# Editing an antibody Fv against an ADF-H domain

The starting design was an antibody Fv whose variable domains, VH and VL, sat together over one helix and the neighbouring loops of an ADF-H domain-containing protein from Stramenopiles.

Target sequence, possibly one domain of the protein: MSSGVGVDDEVITQFNDFKLKRAPHDFRYFIYKIEDDSQIVIESTGPSSESYQDMADKLAQITNDCRYALVDLDLTTKDGRPTSKIVFLSWSPDTARIKSKMLYASSKEAIKRVLMGVGIHLTATDASELSLESIEDGVAKFL

Starting design: VH: QITLKESGPTLVKPTQTLTLTCTFSGFSISTAVIGPSWIRQPPGKALEWLASILFNDKKVYNPSLKSRLTVTKDTSKNQVVLTMTNMDPVDTATYYCARETNRGFDYWGQGTLVTVSS VL: DIQMTQSPSSLSTSVGDRVTITCRASQDVVQYVAWYQQKPGKAPKLLIYDASNLQSGVASRFSGSGSGTDFTFTISSLQPEDVATYFCQQDFGLEDTFGQGTKLEIK

Backbone model:
Amino acid sequence: MSSGVGVDDEVITQFNDFKLKRAPHDFRYFIYKIEDDSQIVIESTGPSSESYQDMADKLAQITNDCRYALVDLDLTTKDGRPTSKIVFLSWSPDTARIKSKMLYASSKEAIKRVLMGVGIHLTATDASELSLESIEDGVAKFL
Amino acid sequence: QITLKESGPTLVKPTQTLTLTCTFSGFSISTAVIGPSWIRQPPGKALEWLASILFNDKKVYNPSLKSRLTVTKDTSKNQVVLTMTNMDPVDTATYYCARETNRGFDYWGQGTLVTVSS
Amino acid sequence: DIQMTQSPSSLSTSVGDRVTITCRASQDVVQYVAWYQQKPGKAPKLLIYDASNLQSGVASRFSGSGSGTDFTFTISSLQPEDVATYFCQQDFGLEDTFGQGTKLEIK
Repeated sequence: MSSGVGVDDEVITQFNDFKLKRAPHDFRYFIYKIEDDSQIVIESTGPSSESYQDMADKLAQITNDCRYALVDLDLTTKDGRPTSKIVFLSWSPDTARIKSKMLYASSKEAIKRVLMGVGIHLTATDASELSLESIEDGVAKFL
Repeated sequence: QITLKESGPTLVKPTQTLTLTCTFSGFSISTAVIGPSWIRQPPGKALEWLASILFNDKKVYNPSLKSRLTVTKDTSKNQVVLTMTNMDPVDTATYYCARETNRGFDYWGQGTLVTVSS
Repeated sequence: DIQMTQSPSSLSTSVGDRVTITCRASQDVVQYVAWYQQKPGKAPKLLIYDASNLQSGVASRFSGSGSGTDFTFTISSLQPEDVATYFCQQDFGLEDTFGQGTKLEIK
């Protein structure tokens, strides 16, 4: 089920560095877009000093198009210890054009194939679904 | 430079099937995500969208004409083909192909007038 | 399906005048309305997309506004070369629909 949209090589290269968690200046997140209706590219990044909310704020400003994101989400175990999970997020706002939402839905497998080992995939359609609470609830379903 | 050119018959008899071809230059329809579309305009009347081919070869048709329309693409020839069955004199119009993007129809062919007459 | 109702159907005004054309969608289309200019014997030309964004190479006297169901196209100072038929079009849904057109003439 392919849209024919490709994936820019830099997406793959930067993902490999990201999953190796190079300290202390590793990325917190990537935001991806489909450029020129032809390939998925990195639109922006956030360093490890930024938070999930910094990424969510960037996504929430985009109301007329979709995005993908990859984030190293900080979590707390049941016994209070810090941990983290890498989460793939589809930003598909209700205010986006239906054709854009369909394009991103049908291109999702192309990027997921190059982001090997990311097991948590979530979709958000408005600001409330981007909330940290909502995302944490969604992640809990995969634990 | 992106150009589109419609080709096909200019005169068709009632009940016949119309087949029109749009040839793209300067742009590959194999990489088009939101893409080739057909729009018609009866003389002196409004534009009427007929069909589009989207990404993953999904075809969308004007609901009022859906049973009569088929659109296909041939990526090796960079062409899009419209077929419209059971032509009637009310179908007399200029037929345009156009490129649809998330910004609307940014490139159009020159159009071809198809007259349906006995 | 989403219908676009355009008004007026025709308009005759003087060079230098401000021209306003409206388009109403039968349902909320957010901001996804485009405006086209069509001169006799020619294909339409895209002027405005997403209600208010000017297409590259289009004169700044053309503008658009609106959201939801009500949209306005404006020519701030009519020029002789602006004689044409103007169409709105919704681009929110899978199906595209055009307004009936407004024929603009100079008195």

Nothing was measured at the bench: every structure and every outcome came from computational prediction. Numbering is sequential along each chain, not by an antibody scheme. Binder residues carry the prefix VH or VL, and residues without one belong to the target.

Two positive target residues lay at the centre of the site. R97 formed salt bridges with VL D50 and VL D91, while K99 paired with VH E100, VL D91 and VL D96. Nearby, VH F55 and VL L94 covered a nonpolar patch on the helix made of I98, M102 and L103. VL Y32 rested against the target loops at N64, A96 and R97.

## Around the basic pair, R97 and K99

Trial 1 made the edit VL D50K, reversing the charge of a CDR-L2 aspartate that formed a salt bridge with target R97. Predicted binding was about the same, so the starting design remained the baseline, the best design so far. The lysine found no lasting partner, and the pose shifted. Among other changes, VH N102 lost a backbone hydrogen bond to R97 and met D37, while VH V33 reached M102. The rearrangement may have offset the missing salt bridge.

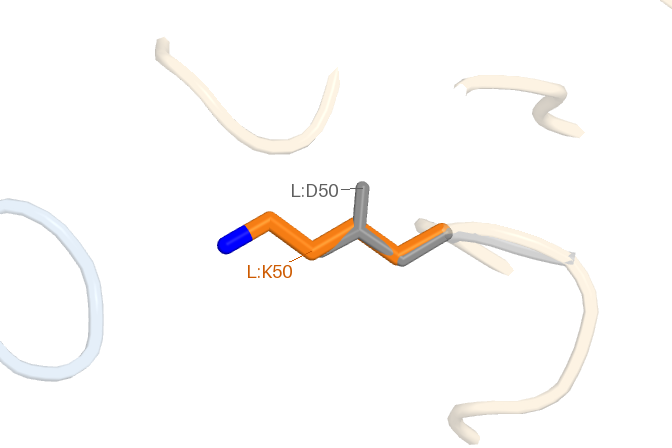
VL D50K is shown with the old binder laid onto the new pose, the old side chain gray and the new one orange; target residues are blue in close-ups, but none is near enough to appear here. In every panel, a dashed line is a polar contact in that particular model; a bond that most other predictions lack is treated as absent in the text.

In trial 2, VH L54E placed an acid in CDR-H2, where leucine had only grazed target K99. The edit was predicted to impair binding and was dropped. Glutamate likewise made only marginal contact with K99, forming no salt bridge, and VL D91 lost its backbone hydrogen bond to R97. A carboxylate that gives up water without gaining a partner is costly, which may have been the problem here.

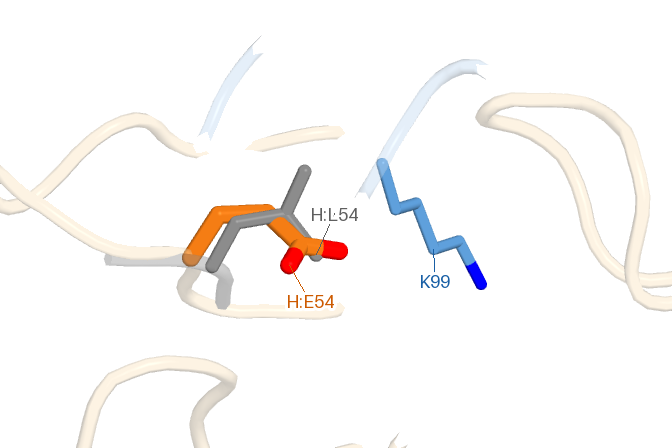
VH L54E is shown beside target K99.

Trial 3 tested VL Q31I at a CDR-L1 glutamine that lightly brushed target N64. This was predicted to improve binding, and the edit entered the baseline. Isoleucine brushed N64 just as lightly, so the contacts did not explain the gain.

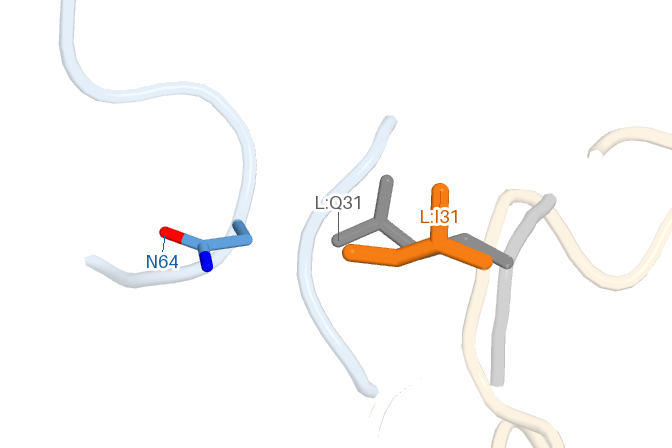
VL Q31I is shown beside target N64.

With VL D50A, trial 4 trimmed the aspartate paired with target R97 to a methyl group. The change was predicted to be harmful, and the aspartate stayed. Alanine had no persistent target contact, and VL Y32 lost its packing against T95, although VH L54 met K99 and VH T101 gained a backbone hydrogen bond to R97. Losing the salt bridge could not be the whole explanation, since lysine had been tolerated here. Perhaps the shifted pose in trial 1 supplied compensation that alanine lacked.

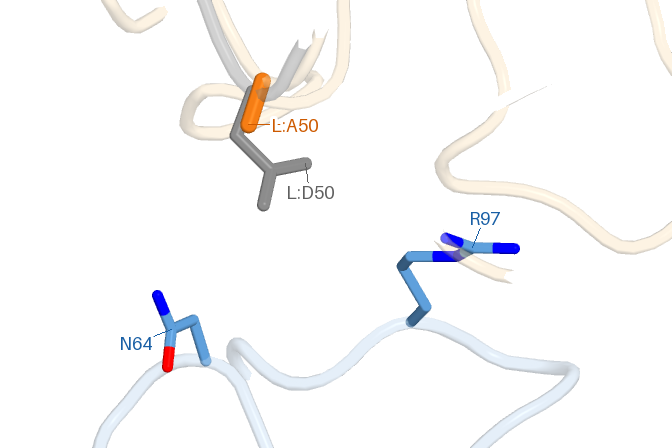
VL D50A is shown with target N64 and R97.

Trial 5 introduced VL Y32H. The tyrosine had lain against target N64, T95, A96 and R97, with hydrogen bonds to the backbones of N64 and T95. Histidine was predicted to boost binding and was carried forward. It kept the contacts with N64 and R97 and the hydrogen bond to T95. Elsewhere, VL F92 met A96 and VH L54 met K99, while VL D91 lost its backbone hydrogen bond to R97. The smaller ring may have preserved the useful interactions while letting its neighbours settle closer.

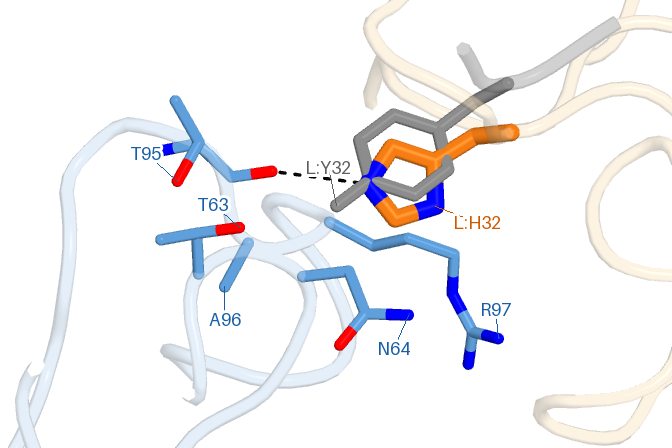
VL Y32H is shown among target T63, N64, T95, A96 and R97.

The edit in trial 6, VH E100R, replaced the CDR-H3 glutamate that formed a salt bridge with target K99. It was predicted to diminish binding and was not kept. Arginine still touched K99 but brought positive charge close to both K99 and R97. Exchanging attraction for repulsion probably outweighed the new backbone hydrogen bonds from VL G93 and VL L94 to K99.

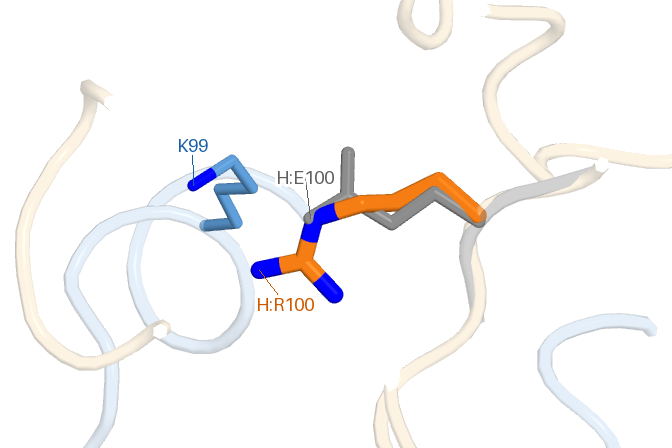
VH E100R is shown beside target K99.

## The helix face and its nonpolar surroundings

Trial 7 made VH V33T in CDR-H1, where valine had only a glancing contact with target D37. The edit was predicted to be harmless but offered no gain, leaving the baseline as it was. Threonine, similar in shape, made the same faint contact, and its hydroxyl apparently found nothing useful to do.

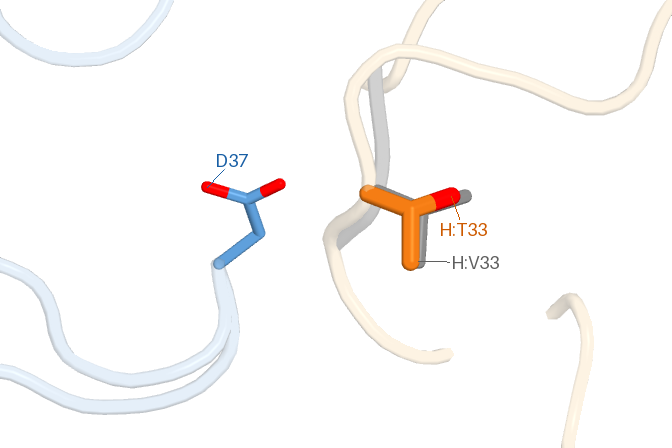
VH V33T is shown beside target D37.

In trial 8, VH F55I removed an aromatic ring that lay across target S3, M102, L103 and S106. Predicted binding hardly moved, and phenylalanine was retained. Isoleucine lost S3 but kept the helix contacts, and VH E100 gained packing against K99. This patch did not seem to require an aromatic partner.

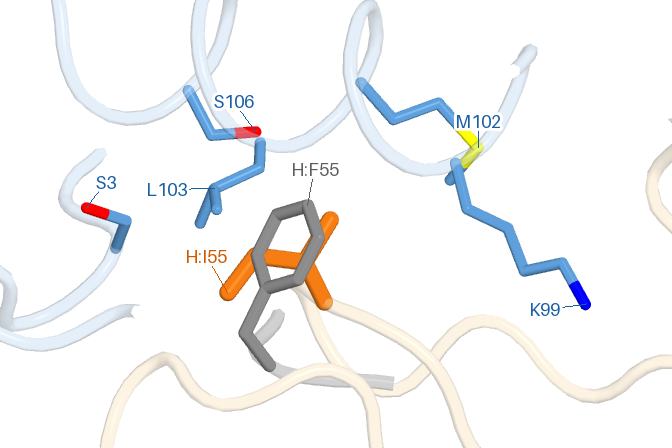
VH F55I is shown with target S3, K99, M102, L103 and S106.

Trial 9, VL V30I, lengthened a CDR-L1 side chain resting on target T95. It was predicted to be neutral and was not adopted. Isoleucine rested on the same residue, suggesting that the extra carbon reached no useful new surface.

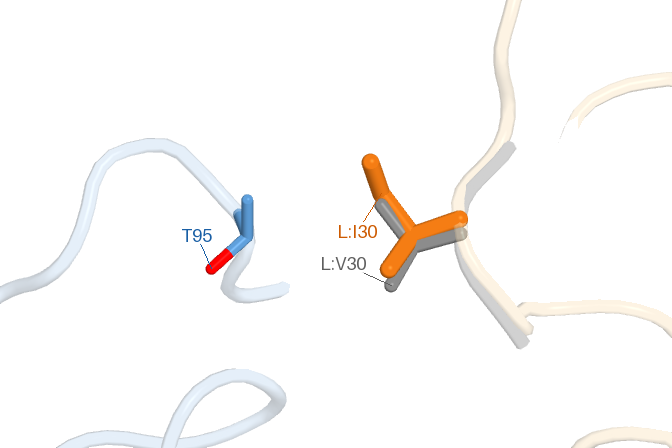
VL V30I is shown beside target T95.

Trial 10 tested VL L94I at a CDR-L3 leucine that touched target I98 and M102. Binding was predicted to stay much the same, so the baseline kept leucine. Isoleucine held M102 but lost I98. That contact may have mattered little, perhaps because VL F92 still held I98 through a hydrogen bond between their backbones.

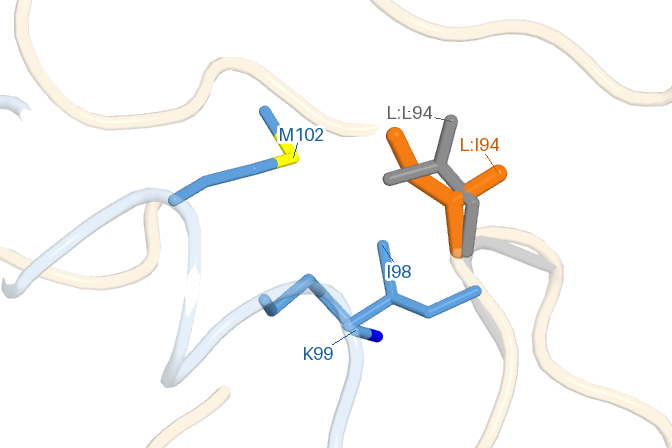
VL L94I is shown with target I98, K99 and M102.

In trial 11, VH I34L altered the branching of a CDR-H1 side chain lying against target K99. The edit was predicted to be neither helpful nor harmful and was set aside. Leucine kept the contact, and VH E100 gained packing against K99. Either isomer appeared able to meet the lysine's hydrocarbon stem.

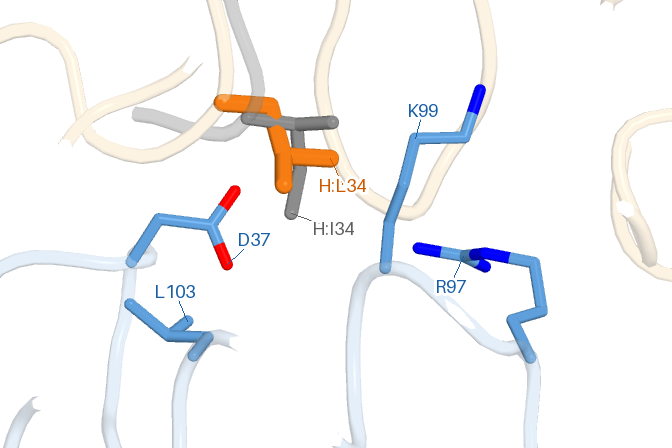
VH I34L is shown with target D37, R97, K99 and L103.

## K99 and the flanking target loops

Trial 12 introduced VH G35W at a CDR-H1 glycine that had no stable contact with the target. Tryptophan was predicted to be helpful and joined the baseline. It lay against K99, taking over that contact from VH I34, while VH A32 reached S3 and VH V33 reached S38. The broad indole ring probably filled unused space beside the lysine, and it may also have moved the loop toward these other partners.

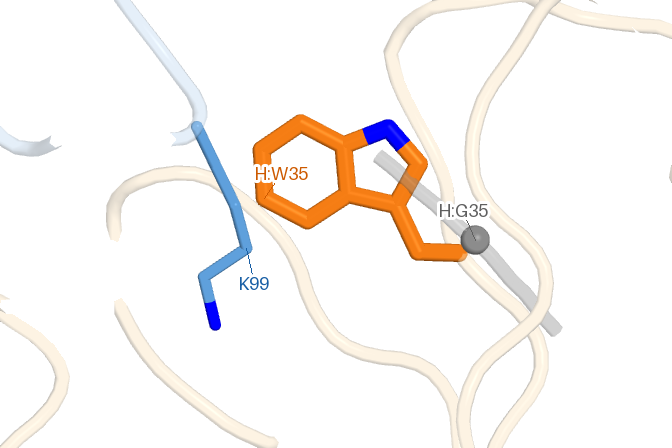
VH G35W is shown beside target K99.

Trial 13 made VH V33Y, enlarging a valine that now sat against target D36 and S38. This was predicted to impair binding, so valine remained. Tyrosine spread over target I34, E35, D36 and D37 and formed a hydrogen bond to the E35 backbone, but it left S38, and VH N56 lost its packing against S3. Since the smaller threonine had been tolerated on an earlier baseline, bulk that disturbed the surrounding fit was a plausible cause.

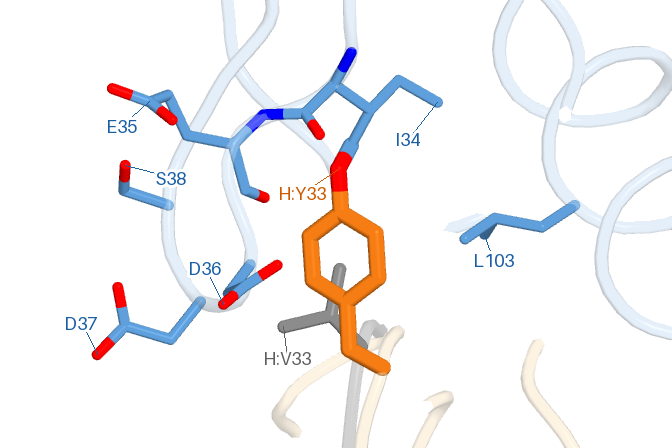
VH V33Y is shown with target I34, E35, D36, D37, S38 and L103.

In trial 14, VL D96N removed the charge from a CDR-L3 aspartate paired with target K99. Little change in binding was predicted, and the baseline stood. Asparagine replaced the salt bridge with a hydrogen bond, while VL F92 lost contact with T95. A neutral polar partner may have sufficed because VH E100 still supplied a countercharge for K99.

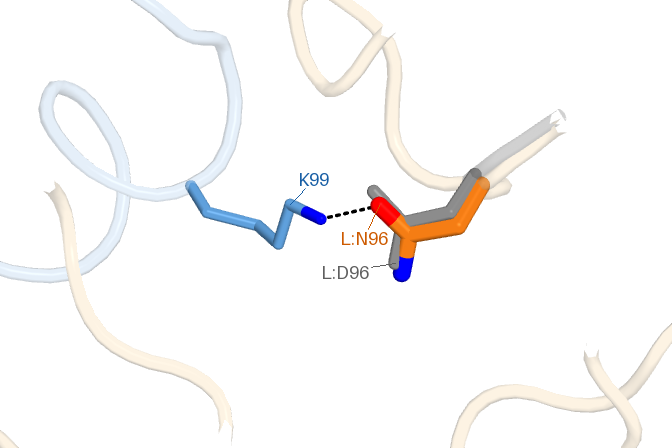
VL D96N is shown beside target K99.

Trial 15, VH F55S, put a small polar residue in place of the ring spanning target S3, M102, L103 and S106. It was predicted to be harmless, without a gain that would carry it forward. Serine touched only L103, and VH N56 lost its hold on S3. However, VH L54 met M102, VH N56 met S106, and VH E100 gained packing against K99. Neighbours apparently covered for the ring, consistent with the earlier tolerance of isoleucine.

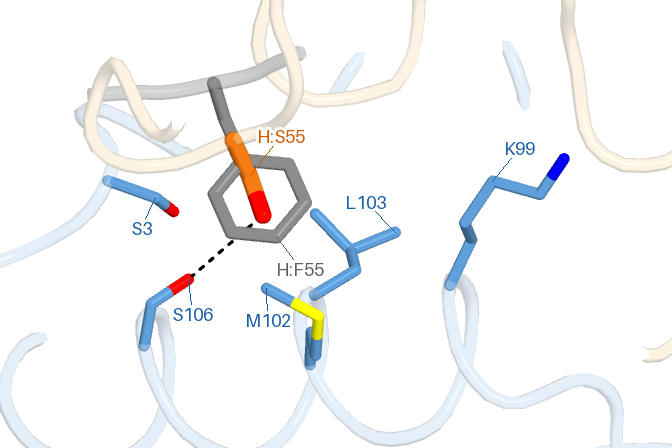
VH F55S is shown with target S3, K99, M102, L103 and S106.

Trial 16 tested VL H32E. The histidine had contacted target N64 and R97 and formed a hydrogen bond to the T95 backbone. The edit was predicted to diminish binding greatly and was discarded. Glutamate gained a salt bridge with R97 but lost both N64 and T95. VH A32 also left S3, although hydrogen bonds appeared from VL D50 to N64 and from VH N56 to the S2 backbone. Tyrosine and histidine each offer a flat ring and a hydrogen bond donor, and these probably mattered more here than another negative charge.

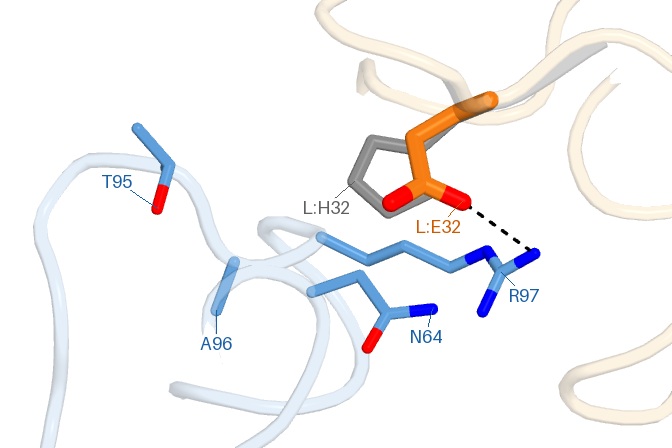
VL H32E is shown among target N64, T95, A96 and R97.

In trial 17, VH N56K replaced a CDR-H2 asparagine that touched target S3 and formed a hydrogen bond to its backbone. Predicted binding was essentially unchanged, and asparagine was kept. Lysine lost the hydrogen bond but lay along S2 and S3, seemingly an even exchange at the target's N-terminus.

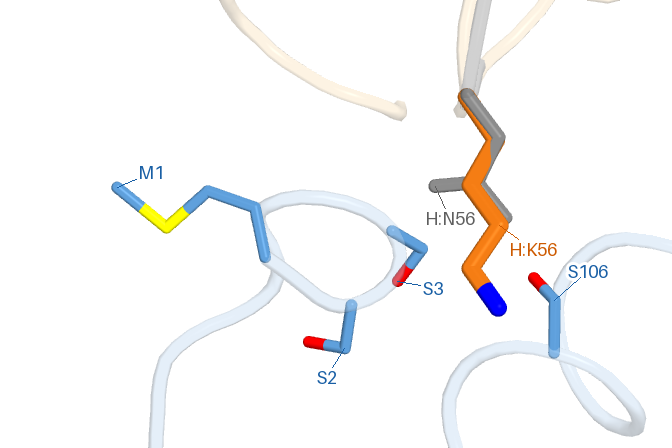
VH N56K is shown with target M1, S2, S3 and S106.

## The interface as a whole

The best design came from trial 12 and combined VL Q31I, VL Y32H and VH G35W. Together, these edits were predicted to improve binding greatly over the start.

Final design: VH: QITLKESGPTLVKPTQTLTLTCTFSGFSISTAVIWPSWIRQPPGKALEWLASILFNDKKVYNPSLKSRLTVTKDTSKNQVVLTMTNMDPVDTATYYCARETNRGFDYWGQGTLVTVSS VL: DIQMTQSPSSLSTSVGDRVTITCRASQDVVIHVAWYQQKPGKAPKLLIYDASNLQSGVASRFSGSGSGTDFTFTISSLQPEDVATYFCQQDFGLEDTFGQGTKLEIK

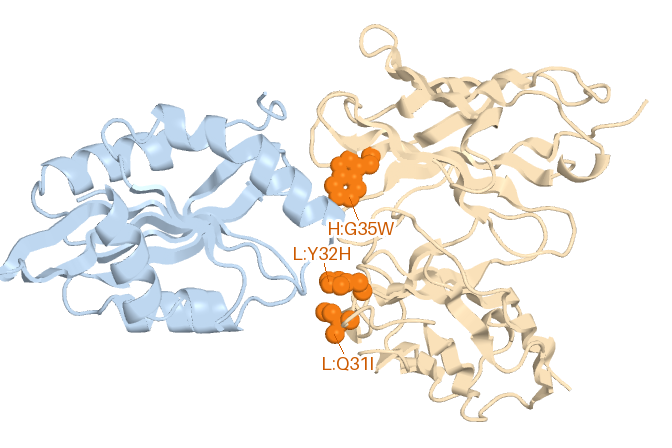
The whole final complex is shown with the target pale blue, the binder pale orange and the side chains that differ from the start as orange spheres.

The predictions favored a binder that surrounded target R97 and K99 with both acids and rings. VL D50 and VL D91 paired with R97, while VH E100 and VL D96 paired with K99, though a neutral amide served about as well at VL 96. Histidine was the preferred residue at VL 32, where it lay against R97 and bonded to the T95 backbone. Tryptophan was preferred at VH 35, against K99. Isoleucine was favored at VL 31, for reasons the contacts left unclear.

The surrounding positions were more forgiving. VH 55 accepted smaller side chains, VH 56 accepted lysine, and conservative swaps at VL 30, VL 94 and VH 34 made little predicted difference. VH 33 was best kept small.

The predictions argued against a positive charge at VH 100, alanine at VL 50 and a bulky ring at VH 33. They also argued against adding acids merely because the site was basic: glutamate was disfavored at VH 54, where it formed no salt bridge, and strongly disfavored at VL 32, where it formed one at the expense of a ring and its hydrogen bond.